Scientist: The starting design is a 69-residue minibinder against SsrA-binding protein from Pseudomonadota.

The target sequence is: MSIIDNRKAYHDYFIEEKYEAGLVLEGWEVKAIRAGRANIKEAYIIVRGEEIFILGMHITPLASASTHIRTDPTRTRKLLLHGAEIARLIGKVERAGFTLVPLDLHYAKGRVKAEIGLAKGKKQYDKREDEKKRDWEREKQRLMRVKA

The binder starts as: GELTEAEFAEIVRKILRYLPLGNPNAALRRVDRELAQLPASVRRWKARNPARAQEIMERAVGEERRRQQ

This is the structural model for those sequences.
Amino acid sequence: MSIIDNRKAYHDYFIEEKYEAGLVLEGWEVKAIRAGRANIKEAYIIVRGEEIFILGMHITPLASASTHIRTDPTRTRKLLLHGAEIARLIGKVERAGFTLVPLDLHYAKGRVKAEIGLAKGKKQYDKREDEKKRDWEREKQRLMRVKA
Amino acid sequence: GELTEAEFAEIVRKILRYLPLGNPNAALRRVDRELAQLPASVRRWKARNPARAQEIMERAVGEERRRQQ
Repeated sequence: MSIIDNRKAYHDYFIEEKYEAGLVLEGWEVKAIRAGRANIKEAYIIVRGEEIFILGMHITPLASASTHIRTDPTRTRKLLLHGAEIARLIGKVERAGFTLVPLDLHYAKGRVKAEIGLAKGKKQYDKREDEKKRDWEREKQRLMRVKA
Repeated sequence: GELTEAEFAEIVRKILRYLPLGNPNAALRRVDRELAQLPASVRRWKARNPARAQEIMERAVGEERRRQQ
């Protein structure tokens, strides 16, 4: 059963493969997600070593959340996949130019799960990138003098 | 002398602002590559504060993604 979809992902990316991932969530987050308080529009996925995390996923705490608990709406959350899946995804991201994108949150057997996509972006070369690169080279020279 | 955390964060933001963002993991690799070319004070701060540097870099990627949306 779907909780929320990331429609922008399908607009911005070619999705080649999809994987279901668990999430390491705190109790207040589970309650908030079940109440419809999650937003993945700005979420992105980072590989750290052999682990995969979702960042920028916004979960708004319920008013009933305990004042004894820190409720950071955008805390970093670990994604749970089988070891073979993690190894494959990391390999694709590091060596084949793929990215991982969050596609949805959904329920599977009563638990919150995410679908993530192995994807390539649709973005093309922009002349402004060359101008920005030249500007960075100038700024880099200025920084070479900072605390040399 | 010594680089501050705020100075490190500003350098990271500039890298992300000036260069193609790309996907988040490519952006992080690009930031690492550019930081390795900067003066020893920057490289030393990152080496001494690896977890904090990673947090700063990841947050900056998210911030730049939002700015470009």

How does it sit on the target?

Colleague: It spans two patches. On the target's strands, binder Asn25 hydrogen-bonds to the backbone, while binder Pro24, Glu58 and Arg65 gather around target Tyr44. On a target helix, Trp136 meets binder Ile15, Tyr18, Leu19 and Glu34, with salt bridges nearby. These structures and all the outcomes come from computation, with nothing measured at the bench.

Scientist: Does the binder's Q37K mutant retain less affinity than the parent sequence?

Colleague: No, it is predicted to retain about the same. Gln37, in helix 2, hydrogen-bonds to target Lys140, whereas lysine only grazes Lys140 and Met144. That bond seems dispensable. Only improvements are carried forward, so the parent sequence stays.

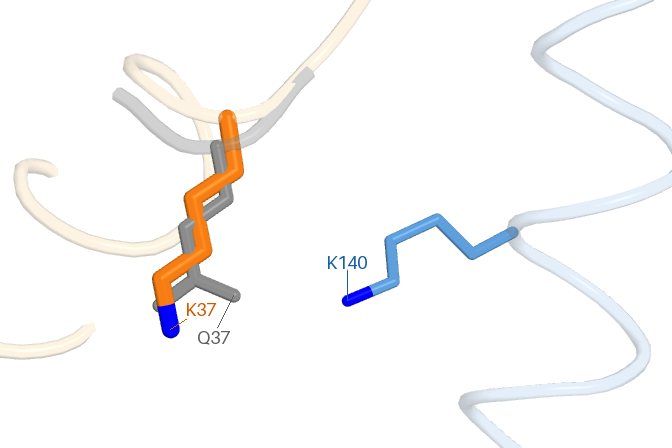
Q37K beside target Lys140, with the old side chain gray, the new one orange and the target blue. The close-ups each come from a single predicted structure, whose polar contacts are dashed; a bond that most other predictions lack is treated as absent in the text.

Scientist: Is the interaction likely to be reinforced by R17K?

Colleague: No, it is likely left as is. Either side chain at this helix 1 position just brushes target Lys132, and the positive charge is preserved.

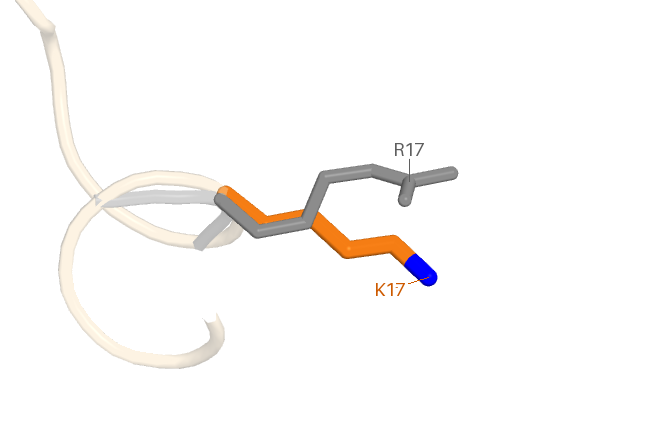
R17K, with no target residue near enough to draw.

Scientist: Give a verdict on G62R: tighter, looser or the same binding?

Colleague: Far looser, by prediction. Gly62, in helix 4, makes slight contact with target Tyr44. The mutant has no reliable placement, so its contacts are unknown, but a long arginine may not fit where glycine lets the helix approach.

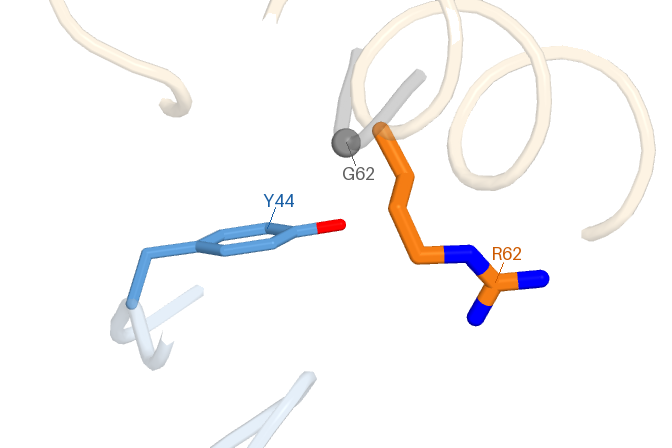
G62R with target Tyr44.

Scientist: Can the E2Q mutant out-bind the parent sequence?

Colleague: No, the predictions have them about tied. Neither residue in this N-terminal loop has lasting contact with the target. Elsewhere, binder Arg59 loses its salt bridge to target Asp72, at no evident cost.

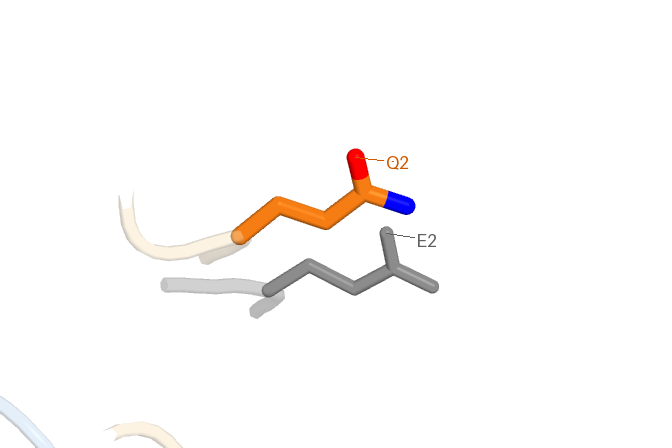
E2Q, with no target residue within drawing range.

Scientist: Is the L28F mutant a weaker or stronger partner?

Colleague: Much weaker, as modelled. Leu28, in helix 2, rests against target Ile46, and with phenylalanine the binder cannot be placed with confidence. A rigid aromatic ring is plausibly too bulky for a spot that accommodates leucine, although both are hydrophobic.

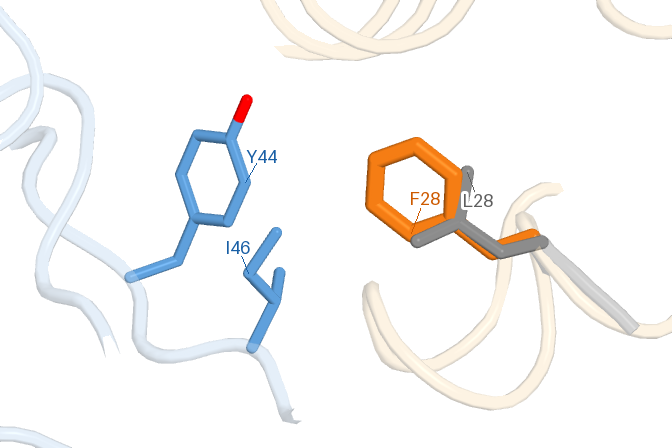
L28F with target Tyr44 and Ile46.

Scientist: Does K14A leave the binder with less affinity?

Colleague: No, computed affinity is about the same. Lys14, in helix 1, lies against target Glu139 and forms a salt bridge with it, but also sits near the positive Arg142. Alanine gives up both and only skims target Trp136. Losing an attraction and a repulsion together may even out.

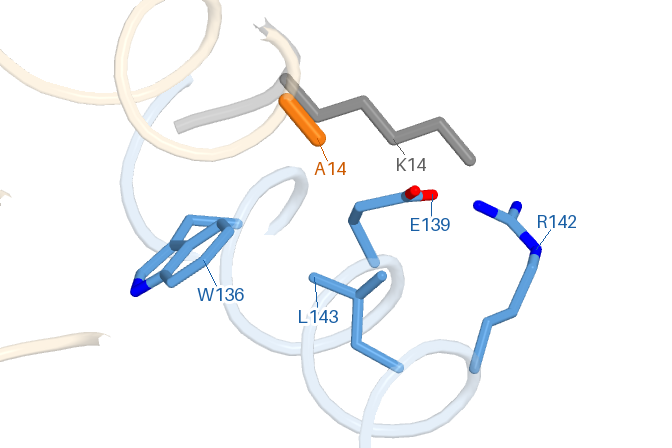
K14A with target Trp136, Glu139, Arg142 and Leu143.

Scientist: Is E2K likely to reinforce the interaction?

Colleague: No, it is expected to leave it much as it is. Lysine, like glutamate, finds no steady partner on the target, which probably explains why even reversing the charge matters so little.

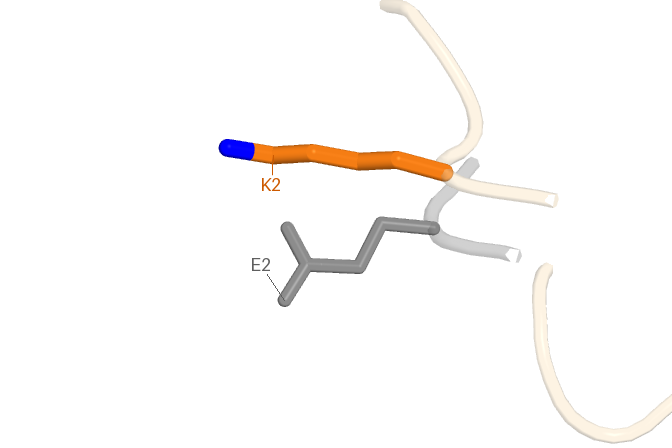
E2K, with no target residue close enough to show.

Scientist: What is the verdict on N25F?

Colleague: Far looser predicted binding. Asn25, in helix 2, hydrogen-bonds to the backbone of target Ile45 and Val47 while nestling against Ile46, Val47 and Val93. The mutant yields no trustworthy arrangement. An amide can both donate and accept hydrogen bonds along a strand; phenylalanine cannot replace those bonds and probably crowds the site too.

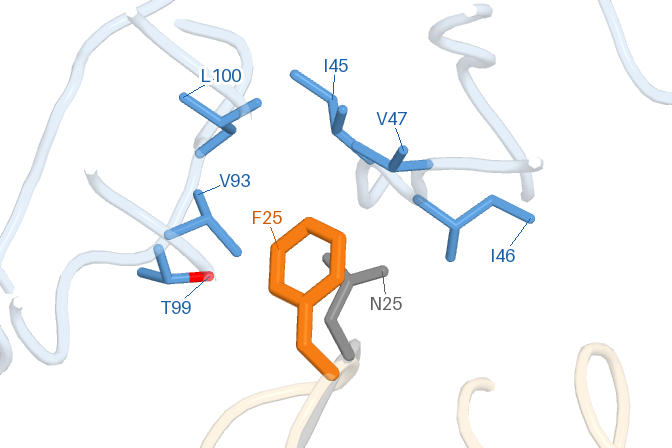
N25F with target Ile45, Ile46, Val47, Val93, Thr99 and Leu100.

Scientist: Can the V61F mutant out-bind the parent sequence?

Colleague: Yes, by a large predicted margin. Val61, in helix 4, scarcely reaches target Tyr44, whereas phenylalanine packs against it. Elsewhere, binder Tyr18 gains contact with target Lys132, the backbone of binder Gly22 hydrogen-bonds to target Tyr13, and binder Asn23 bonds to the backbone of target Phe98.

Binder Tyr18 and Leu19 lose their packing against target Glu139 and Trp136, respectively, and binder Lys14 is no longer close to target Arg142. The ring may fill a gap and reseat the binder. V61F joins the parent sequence.

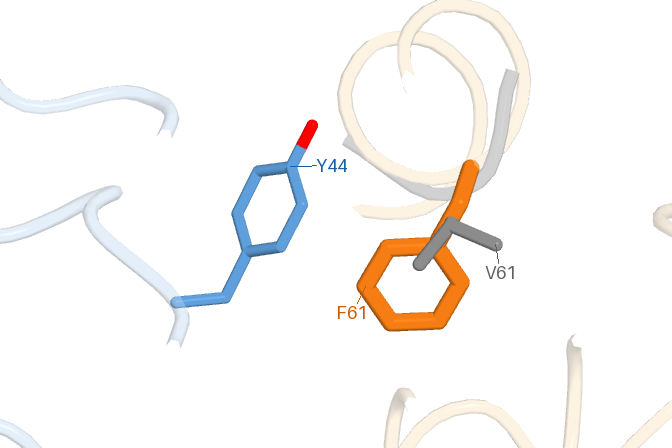
V61F with target Tyr44.

Scientist: Does I11M make a weaker or stronger partner?

Colleague: Apparently neither, in the prediction. Ile11, in helix 1, only grazes target Leu143, and methionine makes no persistent contact, so there seems little to lose. Binder Lys14 also stops packing against target Glu139.

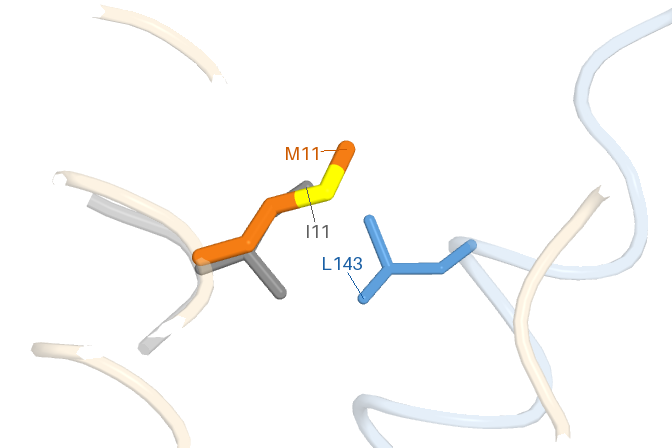
I11M with target Leu143.

Scientist: Does the G22E mutant retain less affinity than the parent sequence?

Colleague: No, its modelled affinity is about the same. This loop position keeps its backbone hydrogen bond to target Tyr13, and glutamate adds packing against that residue. There is apparently room for a side chain, though this one brings no clear gain.

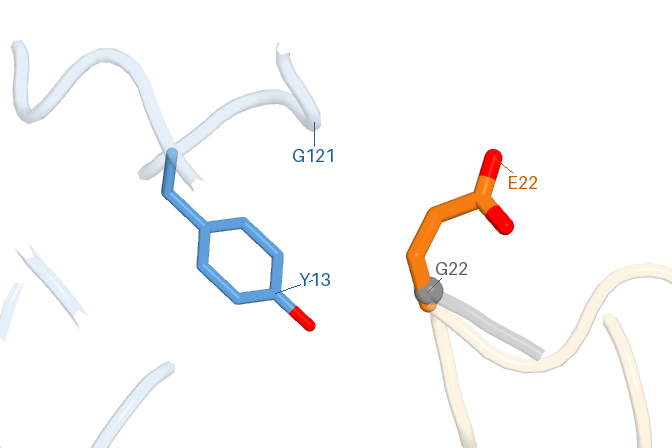
G22E with target Tyr13 and Gly121.

Scientist: Is the interaction likely to be reinforced by F61Y?

Colleague: No, it is predicted to be badly undermined. Tyrosine still lies against target Tyr44, but the wider changes that came with Phe61 reverse. The hydrogen bonds to target Tyr13 and Phe98 and the packing against Lys132 disappear, and the older contacts return. The added hydroxyl may be hard to accommodate in the seating that phenylalanine allows. Phe61 stays.

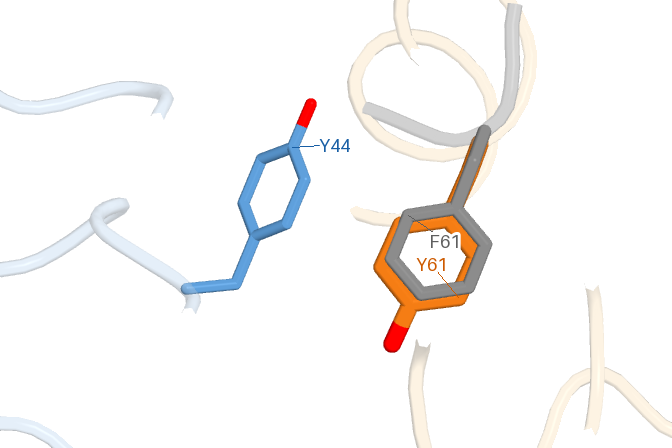
F61Y with target Tyr44.

Scientist: And G22D: tighter, looser or the same?

Colleague: Tighter, as computed, so G22D joins V61F in the parent sequence. Aspartate keeps glycine's backbone hydrogen bond to target Tyr13 and adds packing against it. Glutamate does both without a gain, so these contacts don't explain the difference. Perhaps the shorter side chain suits the loop's shape or positions its charge better.

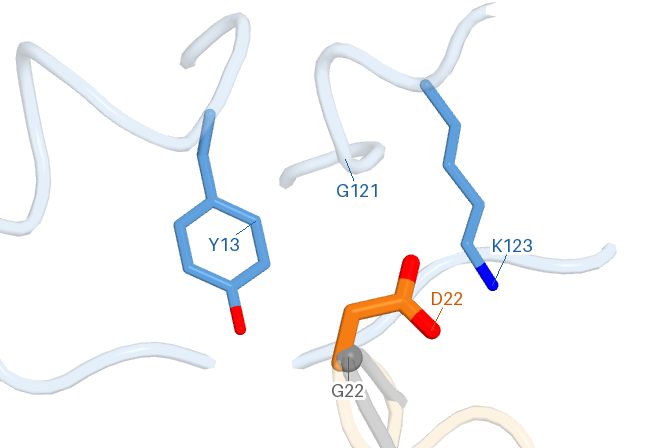
G22D with target Tyr13, Gly121 and Lys123.

Scientist: Can the R65Q mutant out-bind this parent sequence?

Colleague: No, it roughly ties in the prediction. Arg65, in helix 4, now hydrogen-bonds to the backbone of target Ala43, while glutamine only brushes target Glu42 and Tyr44. A new hydrogen bond from the backbone of binder Gly62 to Tyr44 may compensate.

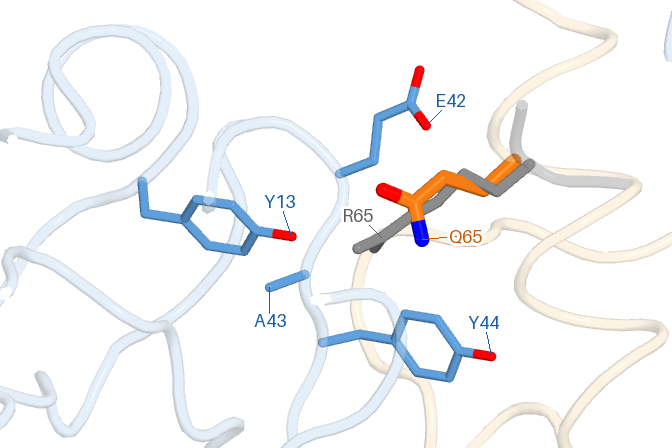
R65Q with target Tyr13, Glu42, Ala43 and Tyr44.

Scientist: On this background, is the R17K mutant a weaker or stronger partner?

Colleague: Neither, the prediction suggests. Arginine and lysine again make only glancing contact with target Lys132, so the position seems to remain peripheral.

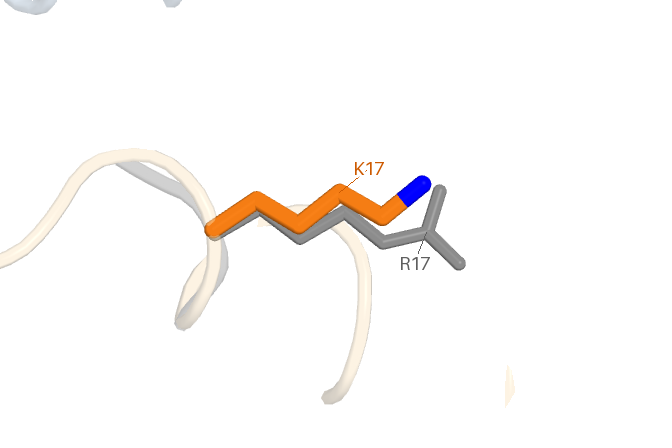
R17K, with no target residue near enough to appear.

Scientist: Does G1P leave less affinity for the target?

Colleague: No, about the same is expected. The terminal glycine has no stable contact, and proline hardly reaches target Lys147. Binder Arg59 loses a hydrogen bond to the backbone of target Thr74, without apparent penalty.

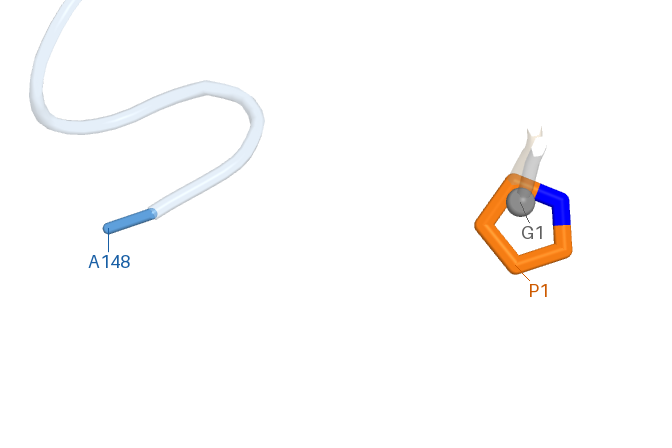
G1P with target Ala148.

Scientist: Which design comes out best overall?

Colleague: G22D/V61F, which has a confidently modelled interface and is predicted to bind far better than the starting design.

Its sequence is: GELTEAEFAEIVRKILRYLPLDNPNAALRRVDRELAQLPASVRRWKARNPARAQEIMERAFGEERRRQQ

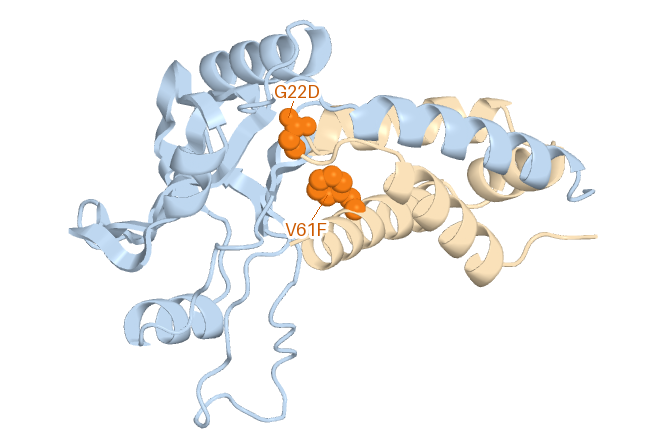
The whole final complex, with the target pale blue, the binder pale orange and the G22D/V61F side chains as orange spheres.

Scientist: So what does this target want from a binder?

Colleague: The predictions favor a precise fit around the target strand running from Tyr44 to Arg48. That means phenylalanine at binder position 61 against Tyr44, where valine seems too small and tyrosine too polar or too long. It also means asparagine at 25 to hydrogen-bond with the strand's backbone. At 22, beside target Tyr13, aspartate improves on glycine, while glutamate does not.

They favor keeping Gly62 and Leu28 and avoiding extra bulk in the form of arginine at 62 or phenylalanine at 25 or 28. On the target's helix, binder Ile15, Tyr18 and Glu34 still surround Trp136 with hydrophobic packing and a hydrogen bond, though no mutant tests their importance. The mutations at binder positions 1, 2, 11, 14, 17, 37 and 65 make little predicted difference, even when a salt bridge or hydrogen bond is lost.